The target is a bacterial DNA ligase, with this sequence: MTAHDEFFKFPSTPHIAWLAAGSPRADKVLDLDDAKAMLDGGVIVEEKVDGANLGISVDGSGGFCVQNRGTILGPGAHPQFQPLWGWLAAREERLRAALGTGLILFGEWCFAVHSIRYTRLPDWFLGFDVYDRTAGRFWSTRRRDALLEALGIEGVPRVGAGRFTMEGLVALLGSSGLTEGPLEGVYVRQEDEDWLLDRAKLVRGEFVQSIEEHWRTRKLEKNALAR

The starting binder was a 123-residue nanobody: ELQLVESGGGLVQAGGSLTVSCAASGFTGSIILMGWSRQAPGKERELVAAIDINGNTYYADTVKGRFTISRDNAKNTLYLQMNSLKPEDTAMYYCAATLLYISGGKFVVSHYWGQGTQVTVSG

A model of the two together, with the target as the first chain:
Amino acid sequence: MTAHDEFFKFPSTPHIAWLAAGSPRADKVLDLDDAKAMLDGGVIVEEKVDGANLGISVDGSGGFCVQNRGTILGPGAHPQFQPLWGWLAAREERLRAALGTGLILFGEWCFAVHSIRYTRLPDWFLGFDVYDRTAGRFWSTRRRDALLEALGIEGVPRVGAGRFTMEGLVALLGSSGLTEGPLEGVYVRQEDEDWLLDRAKLVRGEFVQSIEEHWRTRKLEKNALAR
Amino acid sequence: ELQLVESGGGLVQAGGSLTVSCAASGFTGSIILMGWSRQAPGKERELVAAIDINGNTYYADTVKGRFTISRDNAKNTLYLQMNSLKPEDTAMYYCAATLLYISGGKFVVSHYWGQGTQVTVSG
């Protein structure tokens, strides 16, 4: 069975609004009608966690495949991933059984500080998506969360749900569940009961980021788990 | 287009107090963030305080406990109350705002700066 060994590149996510200086690149921001329709139709809003994107899957031989953006990670990867191998080993049987060859579990690996220092992480890996290779689609958060709970794996924080104005969505950027201060951004998810239908992101702009520099005044190496 | 006009700067003695304000006008859309930056002679511009659309406030460590930022949404006016002023607070104080609006069929922001108001702390 070789179809399950294919690398799957996590698709890029458009911005629902452009909050940075300068003009956006043409294909990177949703048109107004699409943005309004998404927000008015009801969405789930989750914290965009600032770490390294990982996809975990099981190949046809039963071995783990861990991908980071466009590459497959090996044991000699960047030092931030050193604790990952122990994290996987502790969960190996459960992950293999749950994922089979048909699912990819995506999450944010948060051991190293990137831009935001986190002080209340529940674990180093925070799951945010499940890709179903057979369906060619991402699961809803309901299905994702059931899988994560069964595996004892933490997910990214929910920040809100329902209908929003754009101003209301921007307001959600003010407070993180994982640190003191504002978040890097949010993901906005439109779903039905079983599937992700559309996804967009809202990322803080340059002016807001200067506040964050004062908030995070020191250099840092590692984030911190919640007590 | 959004215009920001600062006022209230001046000369004040160390230990004194001063309020600077910033009036925003000439815009459509929503001001989602406002703040104050300052630039002293020979130094880089630094963020002093900011207030977001929810009223959450942020302060530089050098002014925390001495400065208070506030916003009157009805008048679209931003205030910075500066107490216990020190000579190192001497700077040009710039109002800044981020406007969320619709342009080119998309939700976008633009960032605006005022001309600044001088605050000089003697003694």

In the starting model, the nanobody covered a patch of helices and loops. Its CDR3 loop ran along the target's A17 to L19 and V29 to K36, while CDR1 and CDR2 met the helix carrying the target's E167, V170 and A171. Further contacts, some from the framework, reached the target around F207 and I211. Residues are numbered sequentially along each chain, not by an antibody scheme.

Every structure and every change in binding here was computed, not measured. Each mutant was made from the best design so far, the working design, and compared with it.

## F107P

The F107P mutant was predicted to engage the target far less strongly than the starting design. In CDR3, F107 had nestled against the target's A17, L32, A35, K36 and M166, and formed a backbone hydrogen bond with W18. The mutant could not be placed with confidence, but proline has neither a large aromatic ring nor a backbone NH, so it plausibly compromised both roles.

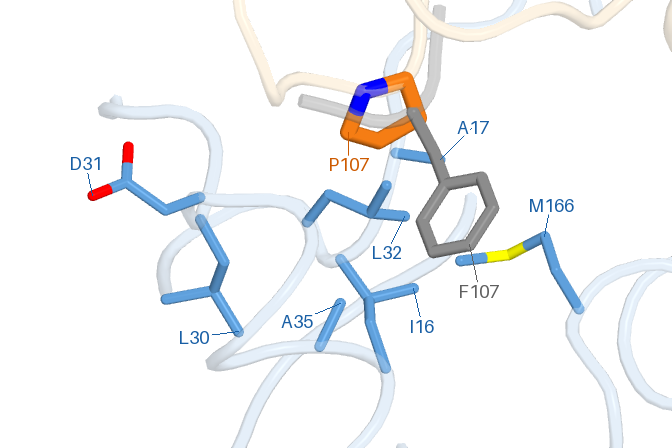
F107P near the target's A17, L32, A35 and M166, with the old side chain in gray, the new one in orange and target residues in blue. The close-ups each come from a single predicted structure, whose polar contacts are dashed; a bond that most other predictions lack is treated as absent in the text.

## I53D

Next came I53D in CDR2, and the predicted outcome was a decline in binding. The isoleucine had rested against the target's E167 and A171. No reliable pose emerged for the mutant, though a negative charge beside E167 would be an unpromising substitute for hydrophobic packing.

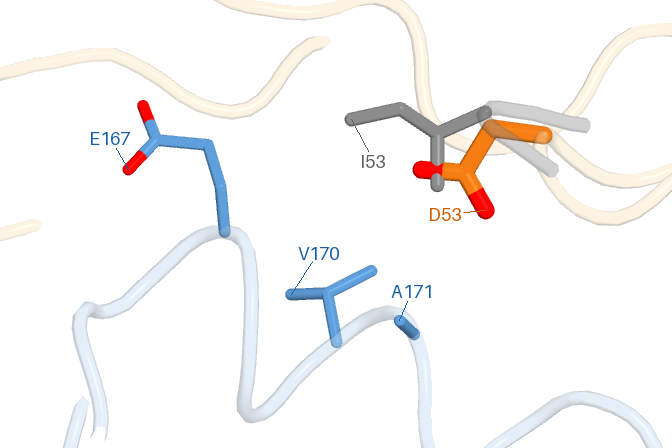
I53D beside the target's E167, V170 and A171.

## I32W and T57I

For I32W with T57I, predicted binding was lower. The binder's I32, in CDR1, had leaned on the target's V170, whereas T57 in CDR2 had no consistent partner. The mutant's placement was uncertain. Tryptophan may have been too bulky beside the helix, but the two mutations were never separated, so neither can take the blame alone.

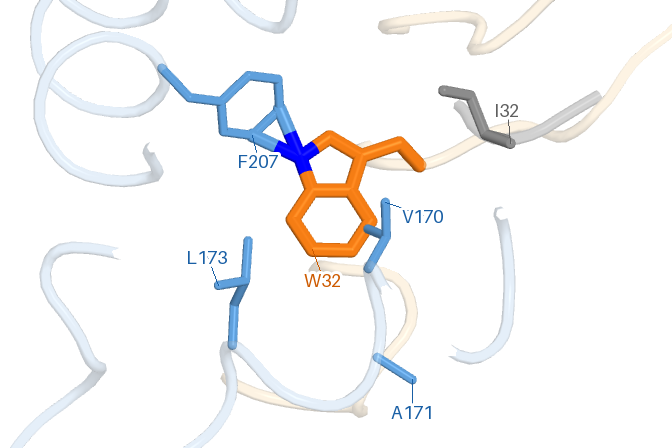
I32W with the target's V170, A171, L173 and F207.

## N54G

N54G was predicted to be beneficial for binding, and this mutant became the working design. In CDR2, N54 had packed against the target's A171 and hydrogen-bonded to its backbone; glycine only grazed it. Meanwhile, the binder's I53 gained contact with the target's V170, and its K106 gained a hydrogen bond to the backbone of the target's A26. Removing the side chain may have let CDR2 settle more comfortably against the helix, outweighing the lost bond.

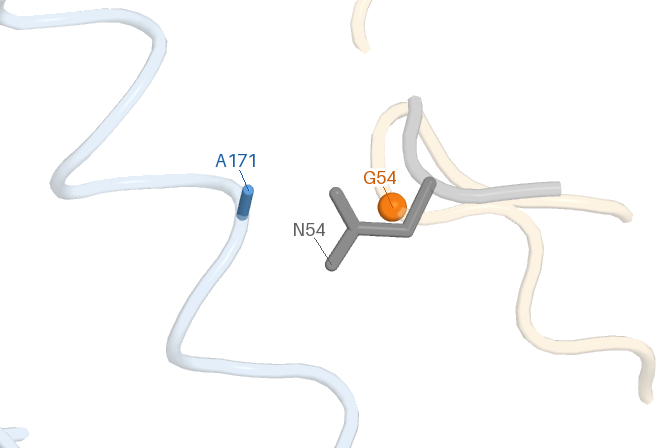
N54G next to the target's A171.

## L33R

The computed change in binding for L33R was an increase, so it was carried forward with N54G. The leucine in CDR1 had touched the target's V208. Arginine instead lay against the target's E206 and formed a salt bridge with it, a natural job for a long, positively charged side chain.

The pose also shifted. The binder's K106 lost its contacts with the target's A26, and F107 lost its backbone bond to the target's W18. The new charge pair apparently more than made up for those losses.

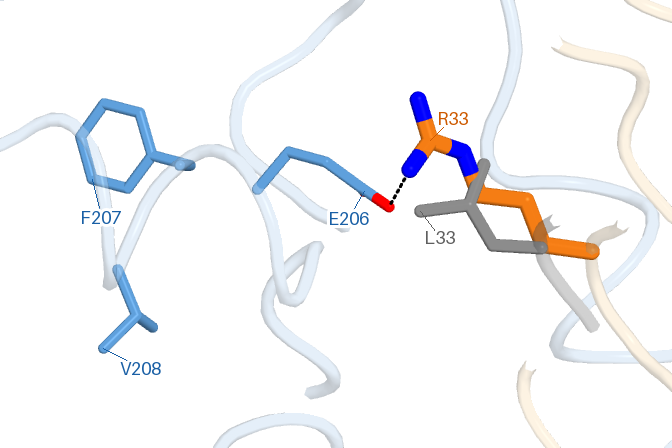
L33R alongside the target's E206, F207 and V208.

## K106R

The K106R mutant was predicted to engage the target about as strongly as the working design, and was not kept. In CDR3, lysine had contacted the target's V29 and formed a salt bridge with D31. Arginine lay against the target's V29 and A26 without that bridge, while the binder's F107 recovered its backbone bond to the target's W18. The gains and losses may simply have cancelled.

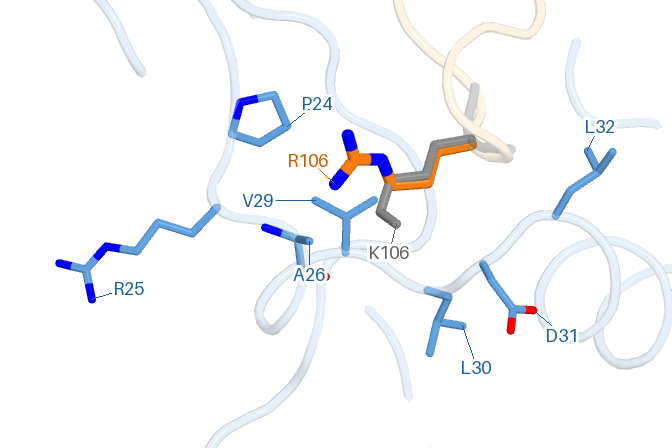
K106R among the target's A26, V29, L30 and D31.

## V109W

The binder's V109 was changed to tryptophan, and the predicted outcome was a steep decline in binding. This CDR3 valine had sat against the target's L19 and A20. Tryptophan reached the target's L19, V170, L173 and L202 to R204, and made backbone hydrogen bonds with W18 and A20. Elsewhere in the binder, F107 regained its backbone bond, while R33 lost its packing against the target's E206.

These contacts do not readily explain so large a drop. The big ring may have been accommodated only with strain: touching more of a target need not mean fitting it better.

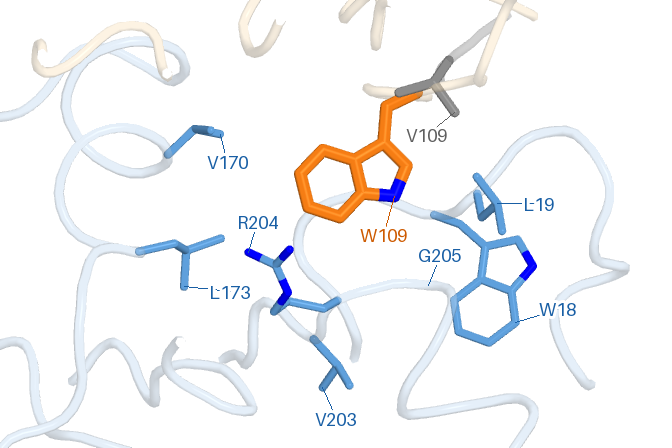
V109W with the target's W18, L19, V170, L173, V203 and R204.

## L100Y

For L100Y, modelled binding was much lower. The CDR3 leucine had fitted against the target's M166 and E167, and the mutant gave no trustworthy pose. Tyrosine is longer, more rigid and polar at its tip, any of which could have spoiled a close fit against the helix.

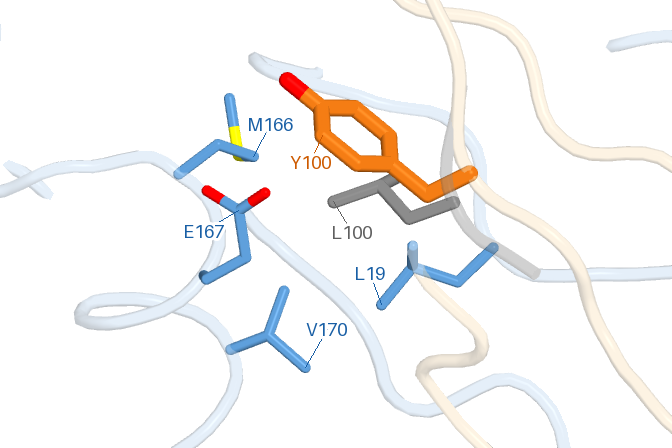
L100Y near the target's L19, M166, E167 and V170.

## I102V and V109A

Together, I102V and V109A were predicted to benefit binding, and both joined the working design. Each trimmed a CDR3 side chain. The binder's V102 still touched the target's L32, as isoleucine had. A109 kept valine's contact with the target's L19, gave up A20 and gained a backbone hydrogen bond to W18. The backbone bond between the binder's F107 and W18 also returned.

Smaller side chains may have let CDR3 lie more easily along the target's loop. The bonds alone are unlikely to be the explanation, since V109W had them too, and neither mutation was tested by itself.

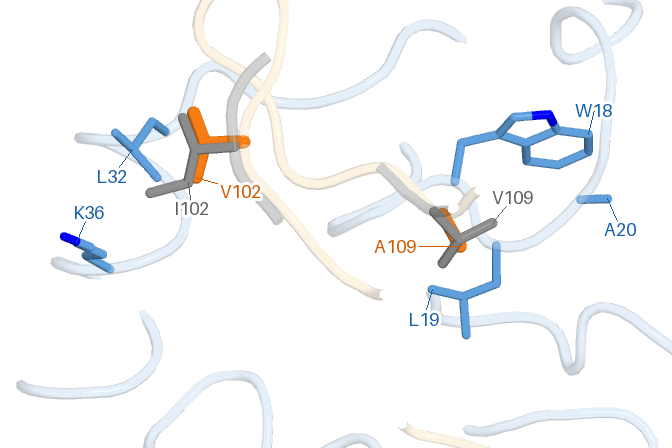
I102V and V109A with the target's W18, L19, A20, L32 and K36.

## V108L

V108L brought essentially no change in computed binding, so valine stayed. Both side chains only brushed the target's W18. Although this CDR3 position sat between two residues bonded to the target's backbone, its own side chain seemed to have little to do at the interface.

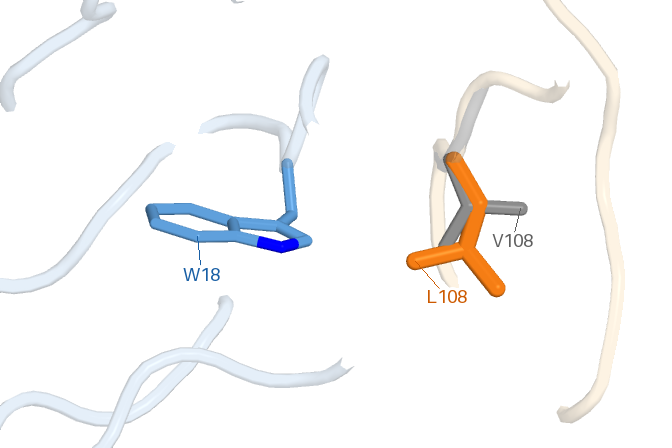
V108L beside the target's W18.

## G54I

The G54I mutant was predicted to engage the target far less strongly than the working design. Isoleucine pressed against the target's A171, which glycine had hardly reached. However, the binder's I53 lost contact with the target's V170, and R33 no longer packed against the target's E206. Glycine had now outperformed both a polar and a hydrophobic residue here, suggesting that this part of CDR2 needed its small size or backbone flexibility.

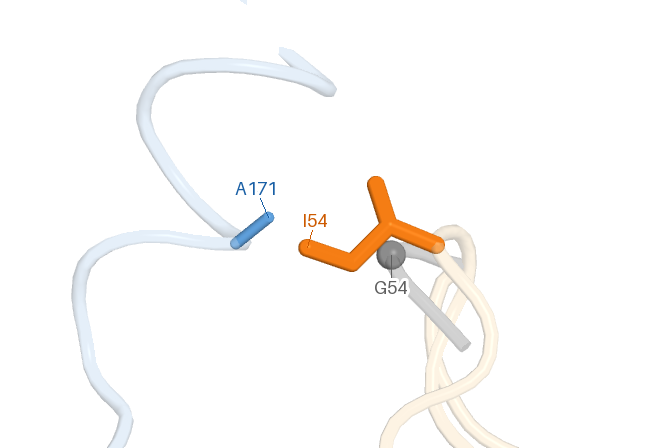
G54I next to the target's A171, with the old binder laid onto the new pose.

## R33A

With R33A in CDR1, the predicted outcome was a decline in binding. Alanine touched the target's F207, but the packing and salt bridge with E206 were gone. The binder's N56 picked up the target's G174, and K106 regained its packing and hydrogen bond with the target's A26. These gains apparently could not replace the charge pair.

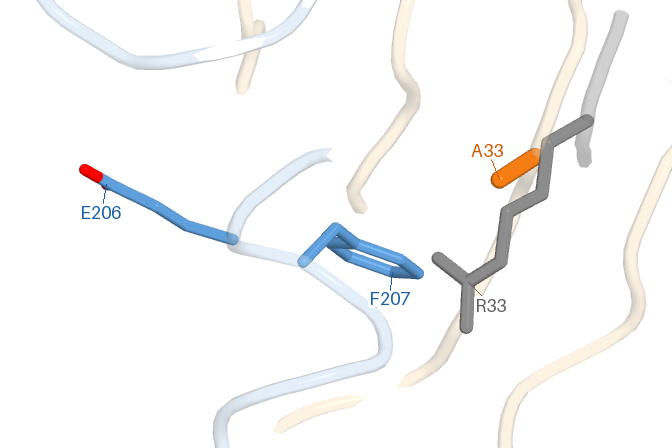
R33A near the target's E206 and F207.

## L100R and K106Q

For L100R with K106Q, both in CDR3, predicted binding was far lower. L100 had rested on the target's M166 and E167. K106 had packed against the target's V29, hydrogen-bonded to its backbone and paired with D31. The mutant had no dependable pose to inspect. One mutation put a charge where leucine had packed and the other removed a charge from a salt bridge, so either or both could have been responsible.

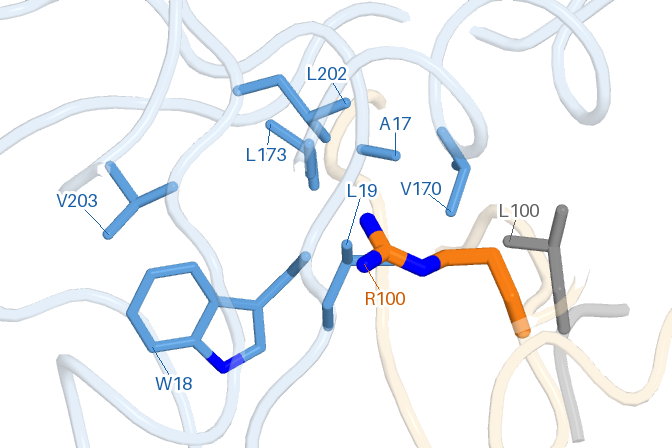
L100R with the target's W18, L19, V170 and L173, the mutant laid onto the earlier design's pose.

## H111L

H111L was about neutral for predicted binding and was not carried forward. The CDR3 histidine had only skimmed the target's L19, A20 and A21, and leucine made no lasting contact. There was probably little to lose at this edge of the interface, and the more hydrophobic side chain found nothing new.

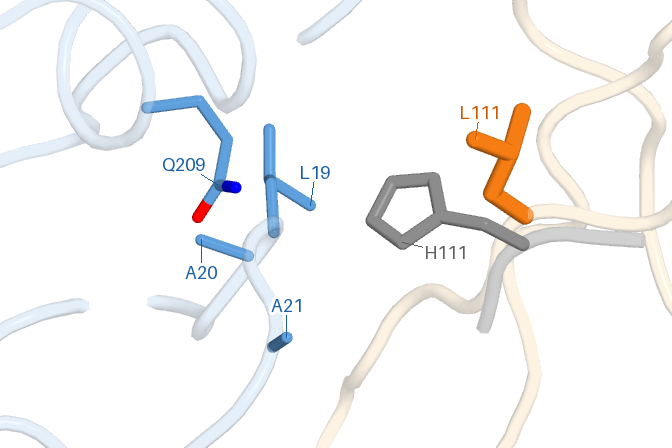
H111L near the target's L19, A20, A21 and Q209.

## R33F

The computed change in binding for R33F was a decrease. Phenylalanine lay against the target's V208 and I211, giving up arginine's salt bridge to E206. As with R33A, the binder's N56 gained contact with the target's G174, and K106 with the target's A26. Arginine had fared better than leucine, alanine and phenylalanine, which points to its charge mattering more than bulk.

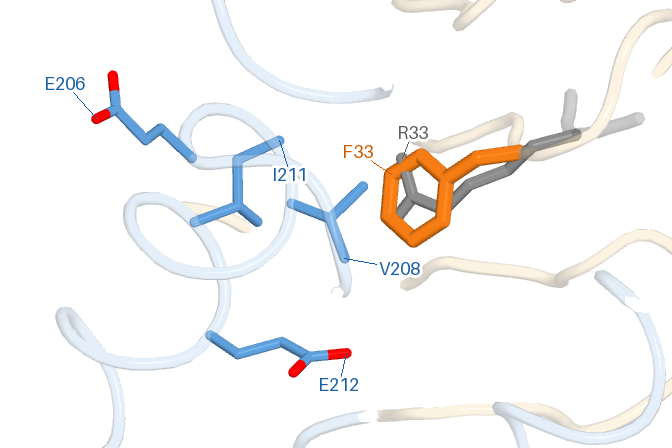
R33F alongside the target's E206, V208, I211 and E212.

## What this target wants

The best design carried L33R, N54G, I102V and V109A. It had a confidently modelled interface and was predicted to bind far better than the start.

Its sequence was: ELQLVESGGGLVQAGGSLTVSCAASGFTGSIIRMGWSRQAPGKERELVAAIDIGGNTYYADTVKGRFTISRDNAKNTLYLQMNSLKPEDTAMYYCAATLLYVSGGKFVASHYWGQGTQVTVSG

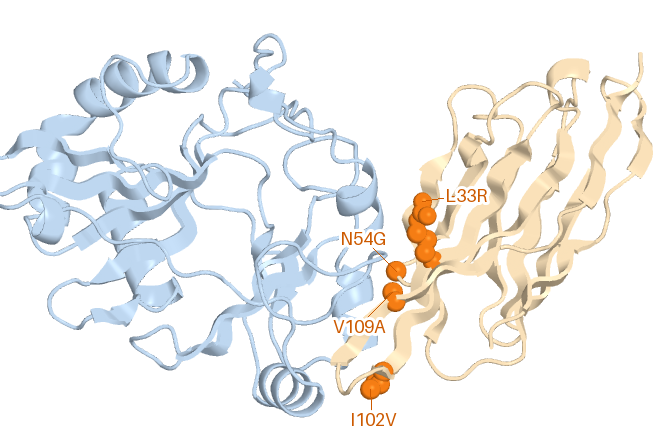
The final complex, with the target in pale blue, the binder in pale orange and side chains that differ from the start as orange spheres.

The predictions favor a CDR3 that pairs its backbone with the target's W18 through positions 107 and 109, with the F107 ring in the largely hydrophobic patch around the target's L32 and M166. Compact V102 and A109 were favored as a pair. Lysine and arginine served about equally at binder position 106, and positions 108 and 111 tolerated leucine.

Against the target's helix from M166 to A171, the predictions favor aliphatic side chains at binder positions 53 and 100, and probably 32, with glycine at 54. At binder position 33, they favor an arginine that can pair with the target's E206.

They argue against proline at binder position 107, aspartate at 53, a nonpolar residue at 33, and added bulk at 54, 100 or 109, even where a larger side chain reaches more of the target.